Interviewer: The target is an anti-sigma factor antagonist from Solirubrobacterales: MDANPIVLDETAGDVVVVVVEGEHDIYTAPTLRERLDEALGRGGGIVVDLTAATFVDSSVLGALLDARRRAIEAGQGYVVCVGDAVEPGVQRILDITGLVPVLPVLQGREEAITAARSSNGTSE

The starting antibody Fv is: VH: EVTLKESGPALVKPTQTLTLTCTFSGFSLSTSGIRVGWIRQPPGKALEWLANINYKDRKAYNPSLKNRLTISKDTSKNQVVLTMTNMDPVDTATYYCARTGYSIIDVWGQGTMVTVSS VL: DIQMTQSPSSLSASVGDRVTITCLASEDIYVFLAWYQQKPGKAPKLLIYAAPKLESGVPSRFSGSGSGTDYTLTISSLQPEDFATYYCQQVYSYPWTFGGGTKVEIK

Modelled complex:
């Protein structure tokens, strides 16, 4: 009965972290697309944090890839992150598809925020 | 060995409701990431995905047929059931039950031919 | 809905020929594409998934390639058992959709 929340964390300021918890698939992908649309609308860097995700399928990866394409077109930095130990239900789909370098996927939220900020087209 | 077998009527009259049962073995629909679903193929035509259902009873339907389709499962019997209302001759097809793991259809049933005519 | 356009719809070839079948998606499907072989009266059989990945037990003369919207199935040296109909399928987004099929016939 527990919700599998997708929450925007804006505490990093110029980077929005989309926190994905629990199991996600074709049935929750529309909600993920809505949250990604909101994150894109912020105009800054985007991190999709899968650290607390326990399962994803091709529909979820499809939503992430669509958001990636849109972020690149808009000049926004875009990074997916995972934790130190990746749940089997997440690891398997990443292995099957070979999308770790494509998304890209980095280990650690702070590393992902730094990468998304650097790619966002912001000048220092 | 993983198998799926479709059962149901071979002939249905227009406007009647079709009920197809998929009985499977060699796996359980209690495992995360596994779905069982239905695909049909009109004679000499392309394949069309209809519906699937996962271990948590979450269901997806082809939106062009959504108001006509109902999918359900009985995990204790290793069965998935498809119901399709208001059958029409254009629905004449071979109906396949299939297993999907991580969005790959890896095992298909043999299929059952359903003819819709008066 | 993502439309899958498969070409050619049919072809005639001889044993030993190199055969190429193409599948065009109406939008980017990010390598979420599978290829199936279907012989008359039989269920489809998975050949290739995630665009280039060969399913276990499938002969190495089959290969898949492509990205974005353009995908290709290649049979490097056609064998007698390869005369069949081939289908592509996208598994990127709901609803899952198939190409129209390519019938490979003996010349």
């Amino acid at each position: 009965m527990d919700a599998n929340p997708i929450v925007l964390d804006e505490t990093a300021g110029d980077v929005v972290v989309v926190v994905v918890e629990g199991e996600h698939d074709i049935y929750t992908a529309p909600t993920l697309r809505e949250r990604l649309d909101e994150a894109l609308g912020r105009g800054g860097g985007i991190v999709v944090d899968l650290t607390a995700a326990t399962f994803v399928d091709s529909s979820v990866l499809g939503a992430l890839l669509d958001a990636r394409r849109r972020a690149i077109e808009a000049g926004q930095g875009y990074v997916v992150c995972v934790g130190d130990a990746v749940e089997p239900g997440v690891q398997r789909i990443l292995d099957i598809t070979g999308l770790v370098p494509v998304l890209p996927v980095l280990q650690g939220r702070e590393e992902a925020i730094t990468a998304a900020r650097s790619s966002n087209g912001t000048s220092e | 060995e993983v198998t799926l077998k479709e059962s149901g009527p071979a002939l249905v009259k227009p406007t009647q409701t079709l009920t197809l049962t998929c009985t499977f073995s060699g796996f359980s629909l209690s495992t995360s990431g596994i779905r069982v679903g239905w695909i049909r193929q009109p004679p000499g035509k392309a394949l069309e995905w209809l519906a699937n259902i996962n271990y948590k009873d979450r269901k997806a339907y082809n939106p062009s047929l959504k108001n006509r389709l109902t999918i359900s499962k009985d995990t204790s019997k290793n069965q998935v059931v498809l119901t399709m209302t208001n059958m029409d001759p254009v629905d004449t097809a071979t109906y396949y039950c299939a297993r999907t793991g991580y969005s790959i259809i890896d095992v298909w049933g043999q299929g059952t031919m359903v003819t819709v005519s008066s | 809905d993502i439309q899958m356009t498969q070409s050619p719809s049919s072809l005639s070839a001889s044993v030993g020929d190199r055969v190429t079948i193409t599948c065009l998606a109406s939008e980017d499907i990010y390598v979420f594409l599978a290829w199936y072989q279907q012989k008359p009266g039989k269920a489809p059989k998975l050949l290739i998934y995630a665009a280039p990945k060969l399913e276990s037990g499938v002969p190495s003369r089959f290969s898949g390639s492509g990205s974005g919207t353009d995908y290709t199935l290649t049979i490097s040296s056609l064998q007698p058992e390869d005369f069949a109909t081939y289908y592509c399928q996208q598994v990127y987004s709901y609803p899952w959709t198939f190409g129209g099929g390519t019938k490979v016939e003996i010349k």

Designer: All structures and binding changes here are computed predictions, not measurements.

Interviewer: Numbering sequentially along the heavy chain (HC) and light chain (LC), what does HC Gly101Tyr/Ser103Phe do?

Designer: The start has no reliable pose, so the old contacts of these CDR-H3 residues are unknown. The pair is predicted to strengthen binding greatly and becomes the reference, the design that later replacements build on. HC Tyr101 rests on target Ile96, and HC Phe103 on target Ser58, Ile93, Ile96 and Thr97. The rings probably cover a largely hydrophobic patch that small residues leave exposed, though neither can be credited alone.

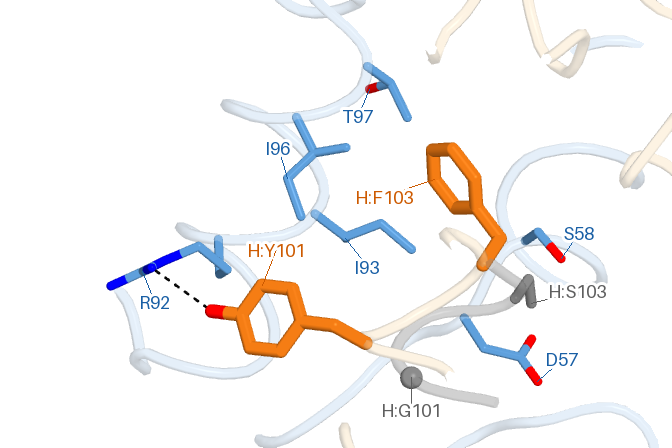
HC Gly101Tyr/Ser103Phe, old side chains gray and new ones orange, with target Ser58, Ile93, Ile96 and Thr97 in blue. Here and below, any dashes link polar atoms that lie close in one sampled model; a bond that most other predictions lack is treated as absent in the text.

Interviewer: What about HC Arg58Trp/LC Ala50Val?

Designer: HC Arg58, in CDR-H2, forms a salt bridge with target Asp25 and lies against target Tyr27. LC Ala50, in CDR-L2, grazes target Ile96. This variant is predicted to bind more weakly. The tryptophan spreads over target Glu23, Asp25, Tyr27 and Thr28, and the valine meets target Ile96 and Thr97. That packing apparently cannot repay losing the salt bridge and LC Lys53's hydrogen bonds to the target backbone.

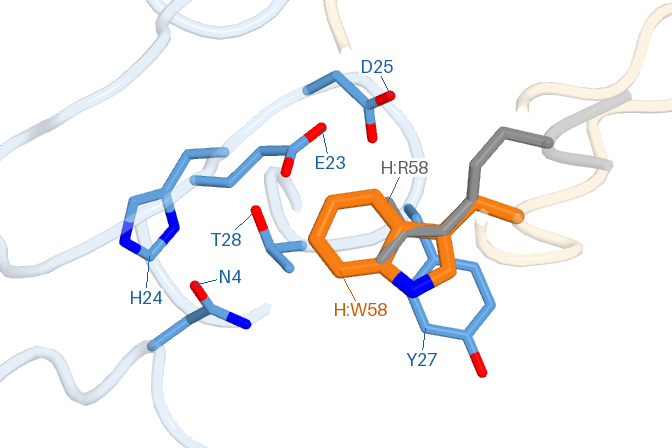
HC Arg58Trp with target Glu23, Asp25, Tyr27 and Thr28.

Interviewer: And HC Arg58Glu/LC Tyr94Leu?

Designer: The arginine pairs with target Asp25, while LC Tyr94, in CDR-L3, contacts target Ile26. The combination is predicted to be strongly deleterious. No reliable pose emerges, so repulsion between the glutamate and target Asp25 is only a plausible explanation.

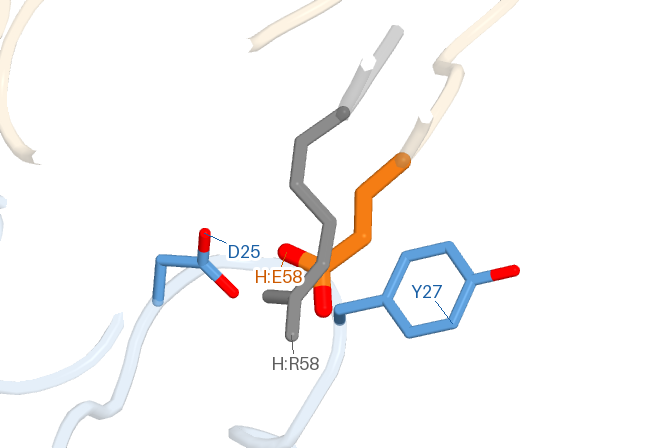
HC Arg58Glu with target Asp25 and Tyr27.

Interviewer: How does HC Lys59Arg fare?

Designer: This CDR-H2 lysine hydrogen-bonds to target Tyr27 through its backbone. The replacement is predicted to be neutral, so the reference stays. The arginine only brushes that tyrosine, while HC Arg58 gains packing against target Asp25. These small shifts may offset each other.

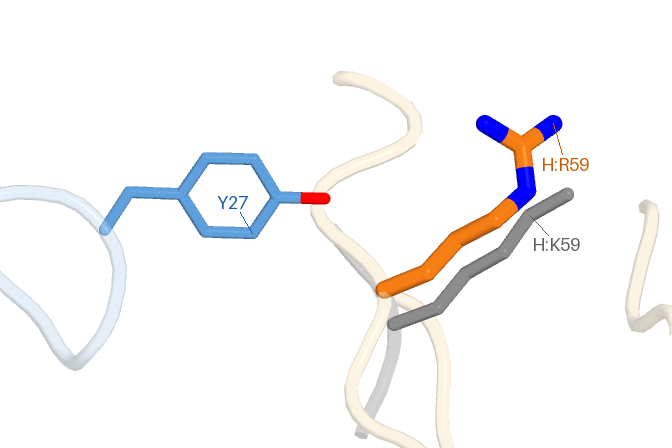
HC Lys59Arg with target Tyr27.

Interviewer: What happens with LC Tyr30Lys?

Designer: The CDR-L1 tyrosine lies against Leu65 on a target helix. Lysine is predicted to impair binding severely. It keeps that contact and adds a salt bridge to target Asp66, but LC Val31 leaves target Thr97, and hydrogen bonds from HC Ser32 and LC Lys53 disappear. The ring may help seat the antibody in a way a flexible chain cannot.

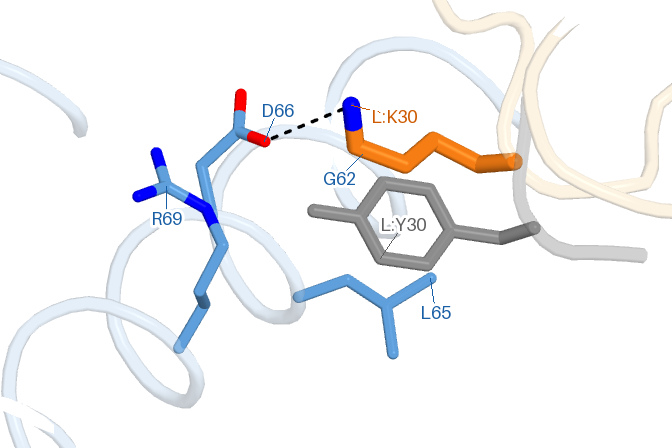
LC Tyr30Lys with target Gly62, Leu65, Asp66 and Arg69.

Interviewer: What does HC Arg35Gly do?

Designer: This CDR-H1 arginine makes only marginal contact with target Asp25. Its removal is predicted to weaken binding. Glycine has no stable contact, and HC Ser32 and Tyr55 lose their hydrogen bonds to target Glu23, although CDR-H2 gains some packing. The arginine may help position its neighbours.

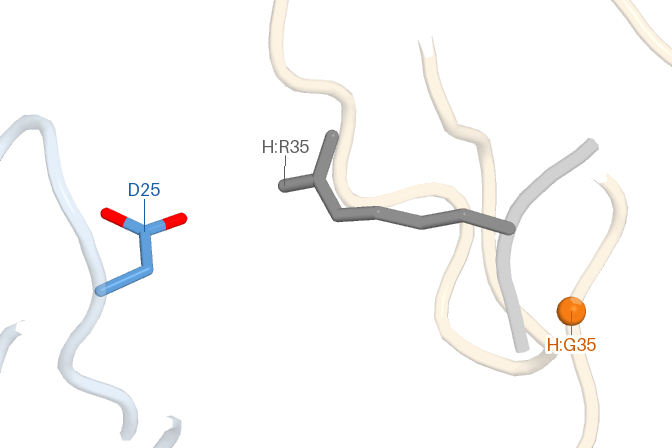
HC Arg35Gly with target Asp25.

Interviewer: And LC Tyr30Asp/Tyr94Arg?

Designer: These tyrosines touch target Leu65 and Ile26, respectively. The variant is predicted to bind far more weakly and has no dependable pose. Charged groups probably suit those hydrophobic partners poorly, but the two effects cannot be separated.

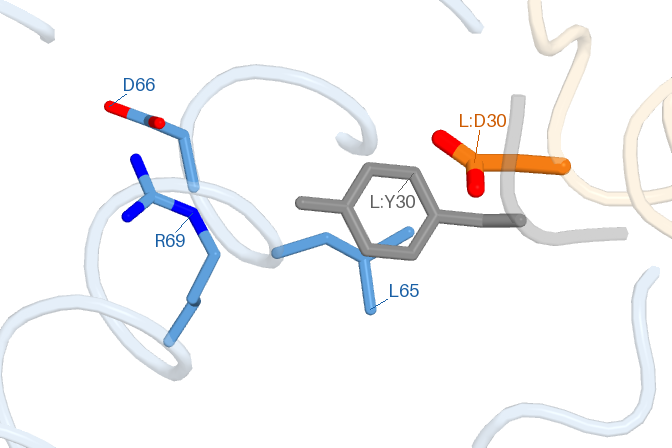
LC Tyr30Asp with target Leu65, Asp66 and Arg69.

Interviewer: What about LC Tyr30Phe/Val31Leu?

Designer: In CDR-L1, the tyrosine meets target Leu65 and the valine meets target Thr97. The pair is predicted to be highly deleterious, leaving the pose uncertain. The missing hydroxyl or the longer leucine could be responsible; keeping a ring and a hydrophobic neighbour is not enough.

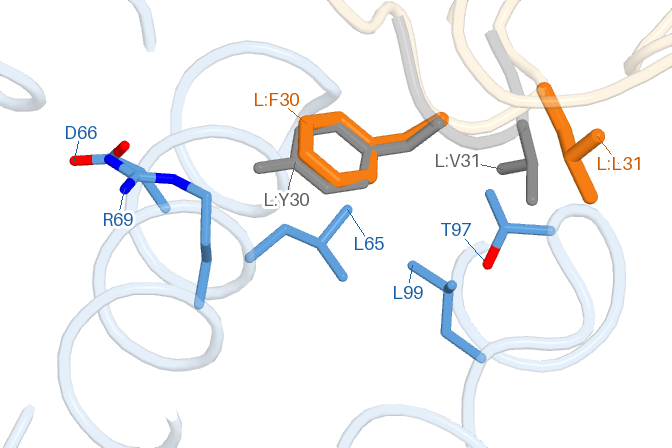
LC Tyr30Phe/Val31Leu with target Leu65, Asp66, Thr97 and Leu99.

Interviewer: How does the round with LC Tyr92Leu go?

Designer: This CDR-L3 tyrosine sits against target Gly62. Leucine is predicted to improve binding and joins the reference. Its backbone hydrogen-bonds to target Ser58, which suggests that a smaller side chain lets the loop settle better against the helix.

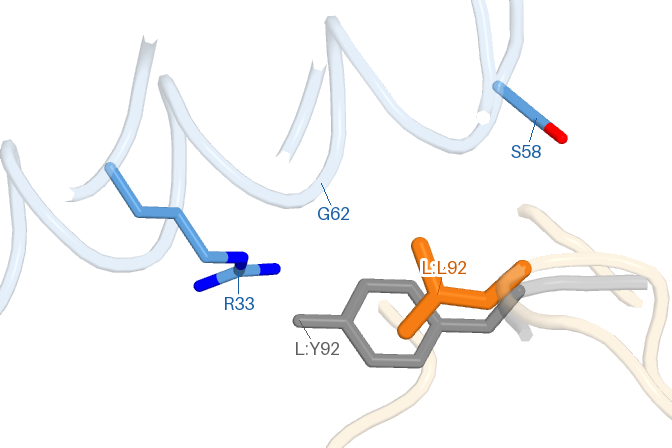
LC Tyr92Leu with target Arg33, Ser58 and Gly62.

Interviewer: What comes of HC Ser32Arg/LC Tyr94Phe?

Designer: The CDR-H1 serine hydrogen-bonds to target Glu23 and touches target Phe55; the tyrosine contacts target Ile26. Together the replacements are predicted to weaken binding sharply. The arginine gains a salt bridge to target Glu23 and a bond to target Thr54's backbone, and the phenylalanine keeps the tyrosine's contact. However, HC Arg35 trades a salt bridge with target Asp25, present in this reference, for one with target Asp57, and some packing on target Ile96 and Thr97 goes. The bulkier arginine may displace the interface, or the lost hydroxyl may matter.

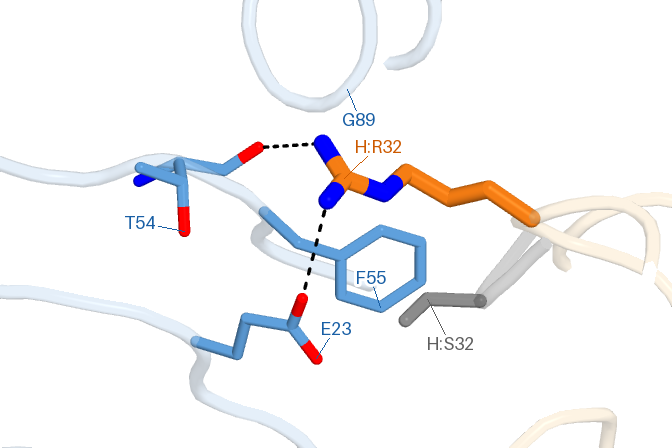
HC Ser32Arg with target Glu23, Thr54 and Phe55.

Interviewer: And HC Tyr55Phe?

Designer: This CDR-H2 tyrosine hydrogen-bonds to target Glu23. The variant is predicted to bind much more weakly. Phenylalanine scarcely reaches the glutamate, and new polar contacts from HC Arg35 and Ala60 do not compensate. Only the hydroxyl is removed, so its bond to the carboxylate is the likely difference.

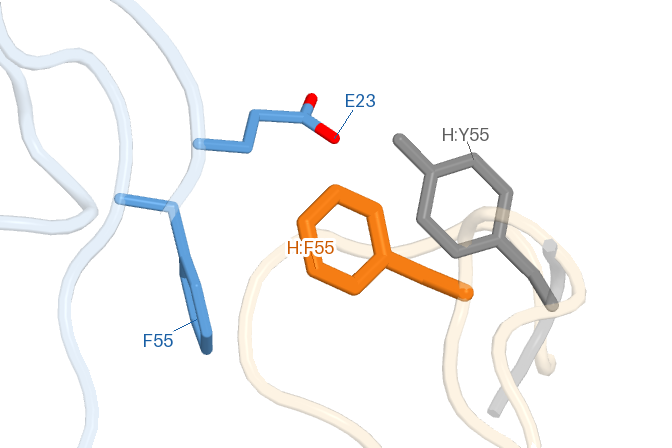
HC Tyr55Phe with target Glu23 and Phe55.

Interviewer: What about HC Gly33Met/LC Val31Phe?

Designer: The CDR-H1 glycine skims target Phe55, and the valine rests on target Thr97. This pair is predicted to impair binding greatly. Methionine adds no real contact, phenylalanine finds no steady partner, and LC Tyr30 loses a hydrogen bond to target Asp66. The ring may be too large for the valine's place, though methionine could share the blame.

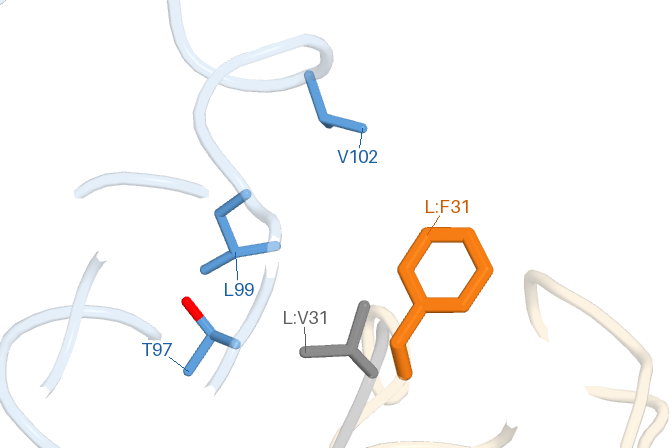
LC Val31Phe with target Thr97, Leu99 and Val102.

Interviewer: How does HC Tyr102Gln/Ile104Leu fare?

Designer: In CDR-H3, the tyrosine touches target Phe55, Gly89, Arg92, Ile93 and Ile96, and the isoleucine touches target Ile96. The change is predicted to be deleterious. Glutamine retains some packing and hydrogen-bonds to target Arg92 and the backbone of target Val56 and Gly89, while leucine just grazes target Arg92. Both positions lose target Ile96, and salt bridges to target Asp25 vanish. The new polar bonds seem a poor exchange.

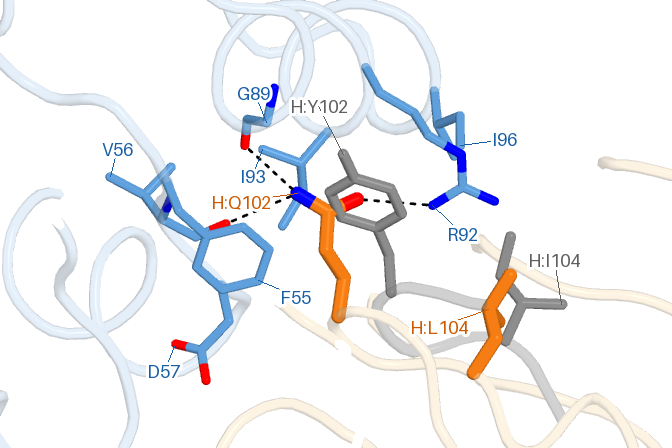
HC Tyr102Gln/Ile104Leu with target Phe55, Val56, Gly89, Arg92, Ile93 and Ile96.

Interviewer: What does HC Lys59Val/Tyr101Glu do?

Designer: The lysine's backbone bonds to target Tyr27. The tyrosine lies against target Arg92 and Ile96, hydrogen-bonding to the arginine. The pair is predicted to be beneficial and is carried into the reference. Valine keeps the backbone bond, glutamate forms a salt bridge with target Arg92, and HC Tyr102 gains a bond to target Gly89's backbone. Charge pairing plausibly outweighs losing HC Arg35's salt bridge and some packing on target Ile96, but neither replacement is tested alone.

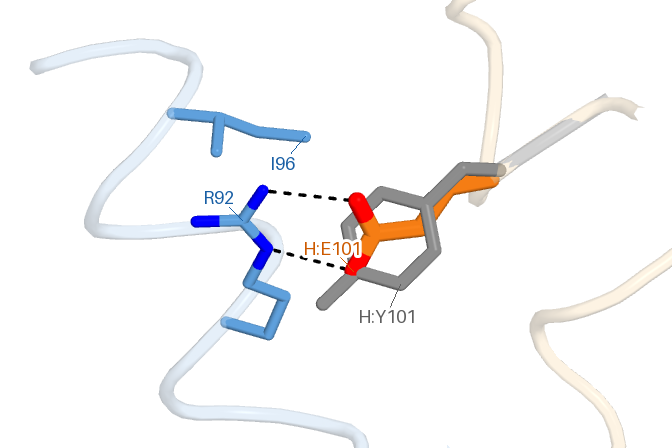
HC Tyr101Glu with target Arg92 and Ile96.

Interviewer: And HC Gly33Leu/LC Tyr94Phe?

Designer: The glycine lightly touches target Phe55, and the tyrosine meets target Ile26. The variant is predicted to bind far more weakly. Leucine now packs against target Phe55 and phenylalanine retains target Ile26. Despite gains elsewhere, LC Val31 loses target Thr97 and LC Lys53 loses its bond to target Ile96's backbone. Added bulk in CDR-H1 may shift the light chain's contacts, or the tyrosine's hydroxyl may be needed.

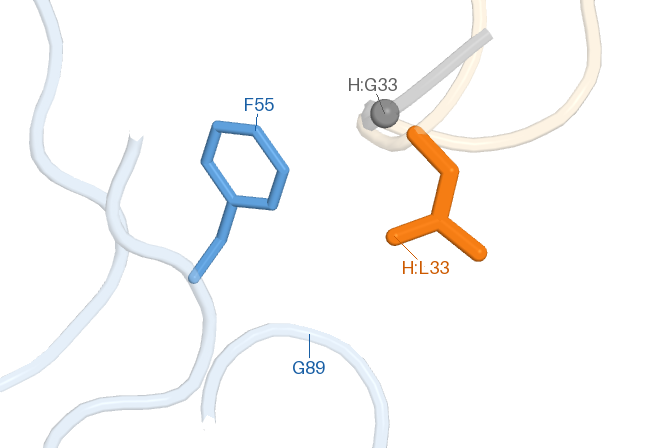
HC Gly33Leu with target Phe55 and Gly89.

Interviewer: Which design ranks highest overall?

Designer: The one carrying HC Lys59Val/Gly101Glu/Ser103Phe and LC Tyr92Leu, which is predicted to bind far more tightly than the start, with a confidently modelled interface: VH: EVTLKESGPALVKPTQTLTLTCTFSGFSLSTSGIRVGWIRQPPGKALEWLANINYKDRVAYNPSLKNRLTISKDTSKNQVVLTMTNMDPVDTATYYCARTEYFIIDVWGQGTMVTVSS VL: DIQMTQSPSSLSASVGDRVTITCLASEDIYVFLAWYQQKPGKAPKLLIYAAPKLESGVPSRFSGSGSGTDYTLTISSLQPEDFATYYCQQVLSYPWTFGGGTKVEIK

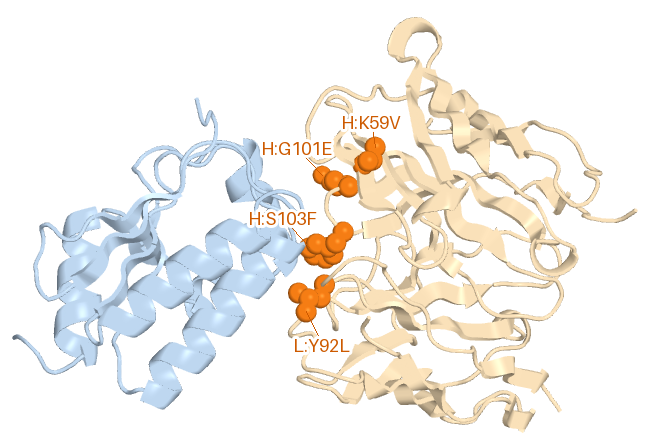
The whole complex, with the target pale blue, the antibody pale orange and side chains that differ from the start as orange spheres.

Interviewer: What does this target want from a binder?

Designer: The predictions favor a hydrophobic centre, with aromatic HC Tyr102 and Phe103 and aliphatic HC Ile104 covering target Phe55, Ile93, Ile96 and Thr97. Around it they favor complementary charges: HC Glu101 with target Arg92, HC Arg58 with target Asp25, and HC Lys56 with target Glu23, which also bonds to HC Ser32.

On the light chain, they favor keeping LC Tyr30 against target Leu65 and Asp66, compact LC Val31 and aromatic LC Phe32 against target Thr97, and LC Tyr94 against target Ile26. LC Lys53 bonds to the target backbone, while the backbones of LC Val91 and Leu92 reach target Ser58.

They disfavor removing HC Arg35 or HC Tyr55's hydroxyl, although neither is a main contact in the best design. Less certainly, because the replacements come in pairs, they disfavor bulk at HC positions 32 and 33 or LC position 31. An added salt bridge is no predicted gain in itself when it unsettles contacts elsewhere.